Scientist: The target is an RES domain-containing protein from Owenweeksia hongkongensis, possibly just one domain of it: MKLYRITHPNHAYDISGMGAKLYGGRWNSEGKAVVYTASTISLAMLETMTHTDVEWLRKPFSLNILSIPDHLHIQKLTEDKLTSDWRNFPYSPSTVEYGDNWIDNRLTAILQVPSAVNSFESNFLLNPLHPDFYQIKVEEVKEIKFDLRLVL

The starting binder, a 92-residue miniprotein, is: MSEEERMIELLEELFRQRGLSALLDEVRDVVREVFERGQPESVILTLRKVLRIYHGVDISLEEMLEFFRQKGFSHLVEDVYAEAEYAAQSPF

The predicted pose of the binder on its target:
Amino acid sequence: MKLYRITHPNHAYDISGMGAKLYGGRWNSEGKAVVYTASTISLAMLETMTHTDVEWLRKPFSLNILSIPDHLHIQKLTEDKLTSDWRNFPYSPSTVEYGDNWIDNRLTAILQVPSAVNSFESNFLLNPLHPDFYQIKVEEVKEIKFDLRLVL
Amino acid sequence: MSEEERMIELLEELFRQRGLSALLDEVRDVVREVFERGQPESVILTLRKVLRIYHGVDISLEEMLEFFRQKGFSHLVEDVYAEAEYAAQSPF
Repeated sequence: MKLYRITHPNHAYDISGMGAKLYGGRWNSEGKAVVYTASTISLAMLETMTHTDVEWLRKPFSLNILSIPDHLHIQKLTEDKLTSDWRNFPYSPSTVEYGDNWIDNRLTAILQVPSAVNSFESNFLLNPLHPDFYQIKVEEVKEIKFDLRLVL
Repeated sequence: MSEEERMIELLEELFRQRGLSALLDEVRDVVREVFERGQPESVILTLRKVLRIYHGVDISLEEMLEFFRQKGFSHLVEDVYAEAEYAAQSPF
């Protein structure tokens, strides 16, 4: 299975989860390393557009293509287990607490979550501290650019 | 006067100078929120996002960084580039 992660070029190949650790996110508190990936390249682009200042969107990025072994278990979280505010910014405590619990207890290496940007698609969280994480690889990195009509 | 209050006063001055007085409540709300979270370094990028999305206003990043440098907030400017690099690899 392939998963997709867009990064600044200086962080190509980086699956340490350091960005989420430093700044937190929808699914984790500050201080917890976790890697956020999208199910499709287009979803990864949409997610990047919501979190990146427009000044940086006009510059090239790195598309990281991750390889996930088929035998790895994927835990799935569905929207019916979430509070109605789960799409909010600032982030709902319910999504942050769920992610923190999954990270801390090392339940699985991979957690499938709904996308707040596109409810018909999923994002995938990867836990760098899980014993199976070493089987996940960045298979390829390509340059990717946003169409300028999307960033004006 | 607190750092939060000083930042609000300076940003109010900037917005008045640019004819953006209608947005002063937004400025105050953004500043108070980022200080409540303990993340005052995120004020520049957060404010630019709110202005662009909800008001169609684009104050250039370089202009805001220079304003903060000149007004005694150089320490927050140094963190903006690091945060922006990590934001591009985004916790969704």

Where do they meet?

Colleague: The binder's fifth helix and tail lie along target R5, H11, Y23, W56 and F61, reaching R26 and E47. Its middle helices and a loop meet target E30, D53 and P90. All structures and outcomes here are computed, and none is backed by experiment.

Scientist: What does Y81->F do, in the binder's fifth helix?

Colleague: The candidate is expected to bind about as well as the start. Either ring rests against target W56, so the hydroxyl seems dispensable. Y81 stays.

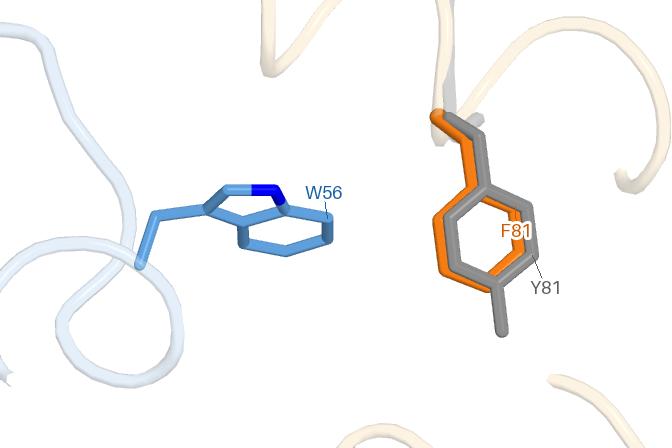
Y81->F beside target W56, with the old side chain gray, the new one orange and target residues blue. Each close-up shows one of several predicted models, with close polar atoms joined by dashes; the text counts only contacts that most of the models share.

Scientist: And Q89->E, at the end of that helix?

Colleague: This is expected to be a stronger binder. Glutamine hydrogen-bonds to target R5 and lies against T7 and H11. Glutamate keeps that packing, forms a salt bridge with R5 and hydrogen-bonds to H11. A negative charge plausibly suits these neighbours, and this becomes the best design so far.

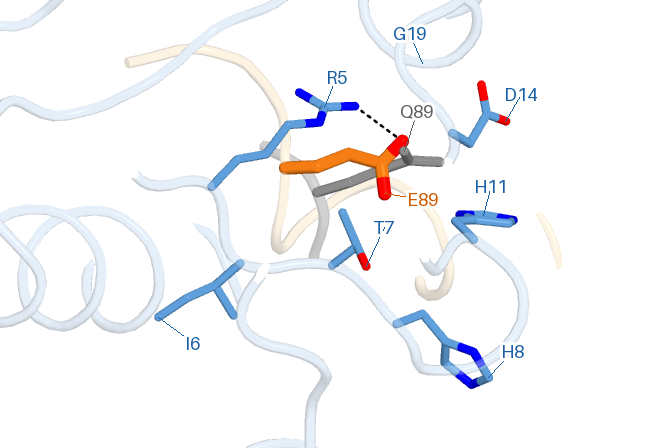
Q89->E near target R5, T7 and H11.

Scientist: What about E89->L?

Colleague: A weaker binder is expected. Leucine can make neither the salt bridge to target R5 nor the hydrogen bond to H11, though the model is too unsure of the placement to show its contacts. E89 stays.

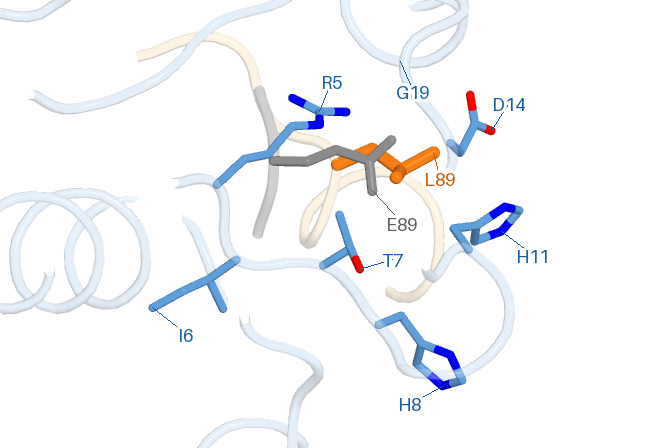
E89->L near target R5, T7 and H11.

Scientist: How do E41->R in the third helix and F92->A at the tail's tip fare together?

Colleague: They are expected to give a stronger binder, and both are kept. E41 has no lasting contact, whereas arginine lies against target Y23 and E30, with a backbone hydrogen bond to E30. Reversing the charge may suit that acidic neighbour, and binder G38 also gains a backbone bond to it. Alanine gives up phenylalanine's packing around target Y36, but keeps the backbone bond to R26 and adds one to E47. This candidate can't separate the two effects.

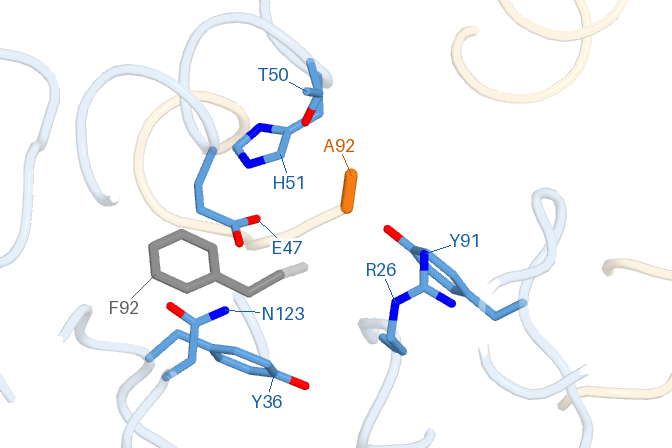
F92->A near target R26, Y36 and E47.

Scientist: Back in the fifth helix, what comes of A84->R?

Colleague: It too is expected to be a stronger binder, and it carries forward. Both residues touch target W56, and binder A92 gains a backbone bond to target H51. Arginine may cover more of the tryptophan ring and complement the nearby acids, D53 and E55.

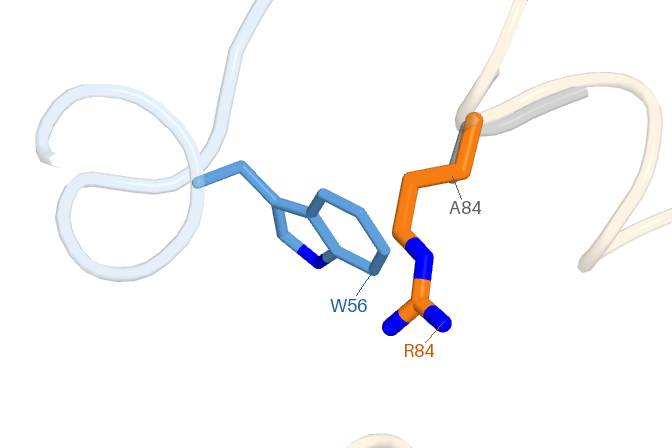
A84->R beside target W56.

Scientist: Take two loop changes, S60->A and S90->R.

Colleague: The pair is expected to make a stronger binder, now the best design so far. Position 60 has no steady hold on the target either way. S90 only grazes target H51, while arginine settles against it, although A92 loses its bond there. The fuller packing may help, but neither change is tested alone.

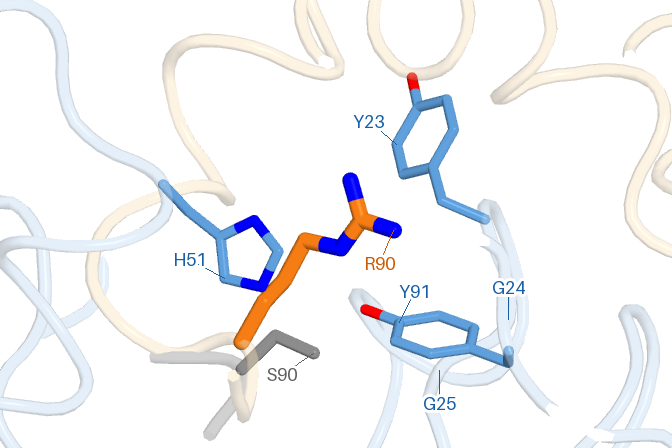
S90->R near target Y23, H51 and Y91.

Scientist: Does D29->Y, in the second helix, matter?

Colleague: It is expected to be neither a stronger nor a weaker binder. Aspartate makes no steady contact, and tyrosine merely brushes target P90, probably too peripheral to count. D29 remains.

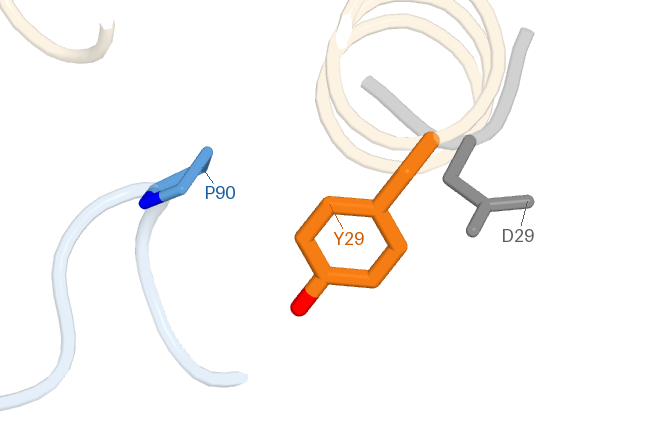
D29->Y near target P90.

Scientist: What happens with A92->Y?

Colleague: The candidate is expected to be a weaker binder than the best design so far. Tyrosine packs around target Y36, T37, A38, E47 and N123, as phenylalanine does, but loses alanine's backbone bond to E47. Binder R84 also loses a salt bridge to target E55. A small residue seems to seat the tail better, so A92 stays.

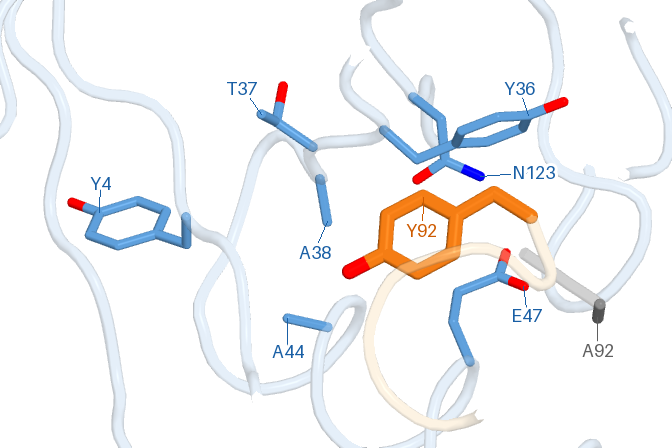
A92->Y among target Y36, T37, A38, E47 and N123.

Scientist: Suppose Q39->R, in the loop before the third helix, comes with A88->P in the fifth.

Colleague: Together they are expected to yield a weaker binder, and neither is kept. Q39 hydrogen-bonds to the backbone of target G25 and N28. Arginine trades this for a salt bridge with E30, while binder G38, P40 and R41 lose contacts with that residue. Proline keeps alanine's contacts with target T7, T48 and F61, but could strain the helix. Either change might be responsible.

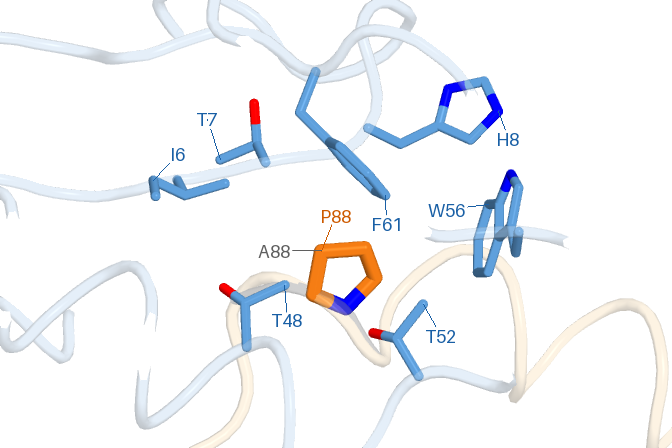
A88->P near target T7, T48 and F61.

Scientist: And Q39->R with K49->L, in the third helix?

Colleague: That is expected to be a much weaker binder, so both are dropped. R39 rearranges the loop contacts in the same way. Leucine still touches target F89, but cannot make lysine's hydrogen bonds to H51 and the T50 backbone. Their loss may explain the steeper fall, though K49->L is never tested alone.

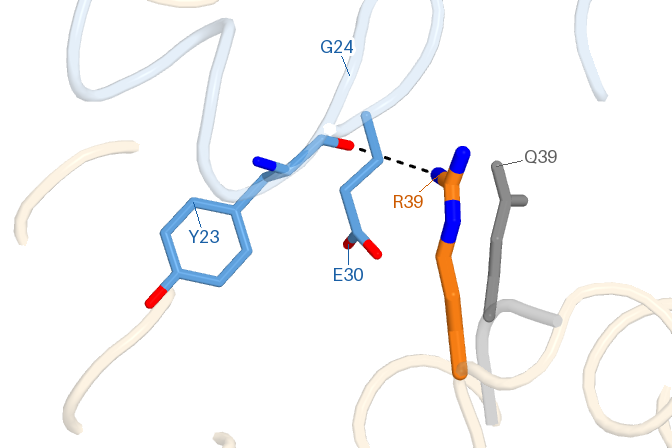
Q39->R near target Y23, G24 and E30, with the old binder laid onto the new pose.

Scientist: How about L61->V in the fourth helix with A82->D in the fifth?

Colleague: The expectation is a weaker binder, and neither change stays. Position 61 has no steady target contact before or after, and both residues at 82 just skim target Y23. The contacts don't explain the result, though valine and aspartate are generally poorer helix formers than the residues they replace.

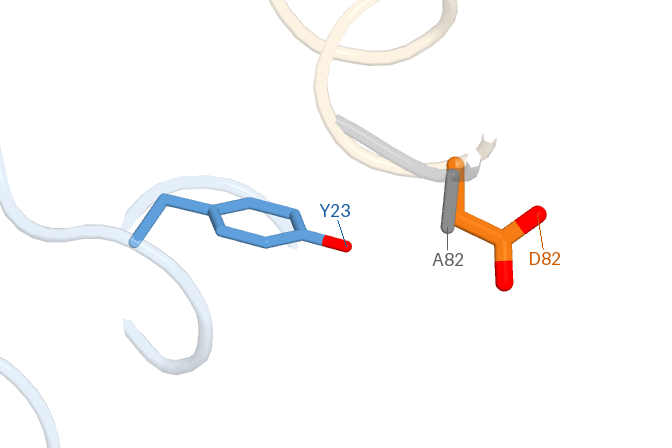
A82->D beside target Y23.

Scientist: What does R41->Q do?

Colleague: It is expected to be a far weaker binder. Arginine's contacts with target Y23 and E30 vanish, and glutamine finds no replacement. Binder R37, G38 and Q39 lose contacts too, suggesting that R41 anchors this whole stretch. It stays.

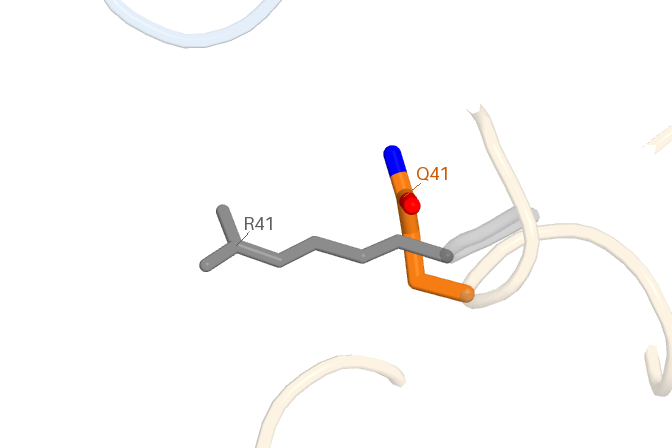
R41->Q, with the old binder laid onto the new pose and no target residue close enough to draw.

Scientist: What if the positive charges are kept, with R41->K and K49->R?

Colleague: A much weaker binder is expected here as well, and both are set aside. K41 retains the contacts with target Y23 and E30. R49 keeps those with T50 and F89 but loses the hydrogen bond to H51. That small difference hardly explains so large a drop. Side-chain shape apparently matters at one or both positions.

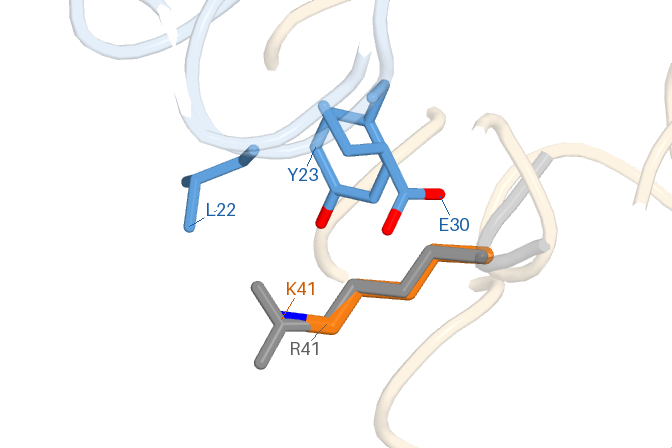
R41->K near target L22, Y23 and E30.

Scientist: And Q39->G?

Colleague: This one is expected to be a weaker binder. Glycine loses the packing on target G24 and the bonds to G25 and N28, and binder G38 and P40 let go of target E30. Glutamine probably holds the loop in place, so it stays.

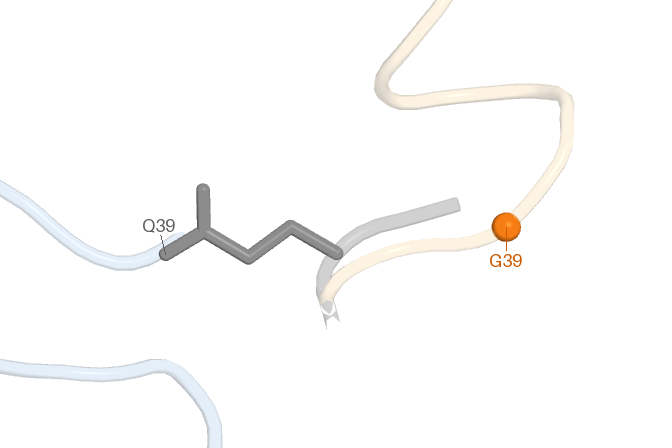
Q39->G, with the old binder laid onto the new pose and no target residue close enough to draw.

Scientist: What about Y86->N, in the fifth helix?

Colleague: It is expected to make a far weaker binder. Tyrosine spans target H11, M18, G19, L22 and Y23. Asparagine reaches only H11, and although it hydrogen-bonds there, binder E85 and E89 lose their bonds to that histidine. This largely nonpolar patch seems to need the broad ring, so Y86 stays.

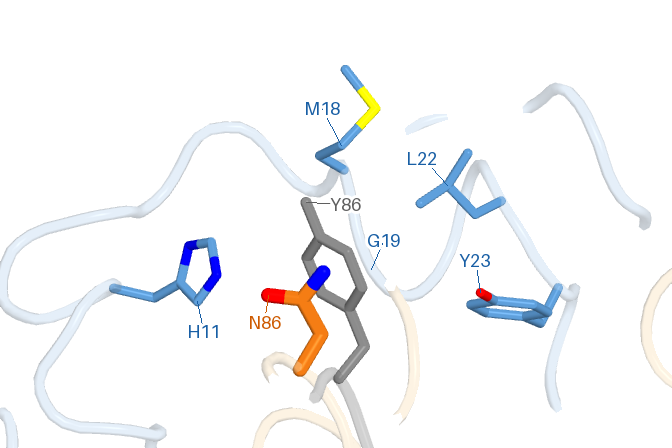
Y86->N among target H11, M18, G19, L22 and Y23.

Scientist: Which design is best overall?

Colleague: The one carrying E41->R, S60->A, A84->R, Q89->E, S90->R and F92->A. It is expected to be a far stronger binder than the start, with a confidently modelled interface: MSEEERMIELLEELFRQRGLSALLDEVRDVVREVFERGQPRSVILTLRKVLRIYHGVDIALEEMLEFFRQKGFSHLVEDVYAEREYAAERPA

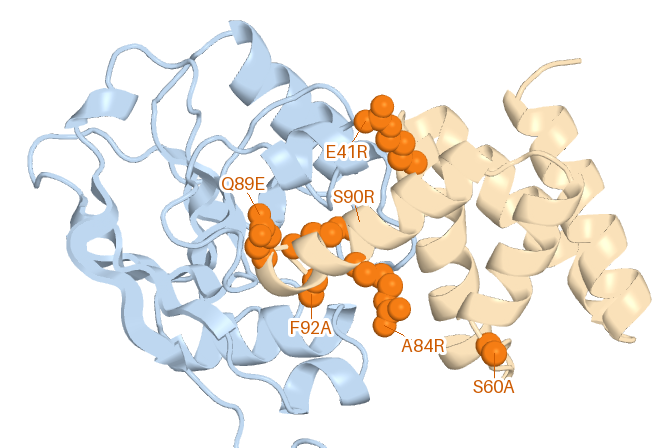
The whole final complex, with the target pale blue, the binder pale orange and side chains that differ from the start as orange spheres.

Scientist: So what does this target want from a binder?

Colleague: The predictions favor an aromatic ring at binder position 86, covering target M18, L22 and Y23, and glutamate at 89, facing target R5 and H11. They favor arginine at 41, against target Y23 and E30, with glutamine at 39 bonding to the target's backbone. Arginine at 84 suits target W56 and, in the final model, bridges to D53 and E55. A small residue at 92 lets the tail's backbone reach target R26 and E47. Lysine at 49 and arginine at 90, both at target H51, also look useful, though the evidence comes from paired changes.

They argue against leucine at 89, tyrosine at 92, and shortening the side chains at 39, 41 or 86. An extra salt bridge or a conserved charge is no guarantee when the surrounding hydrogen bonds are lost.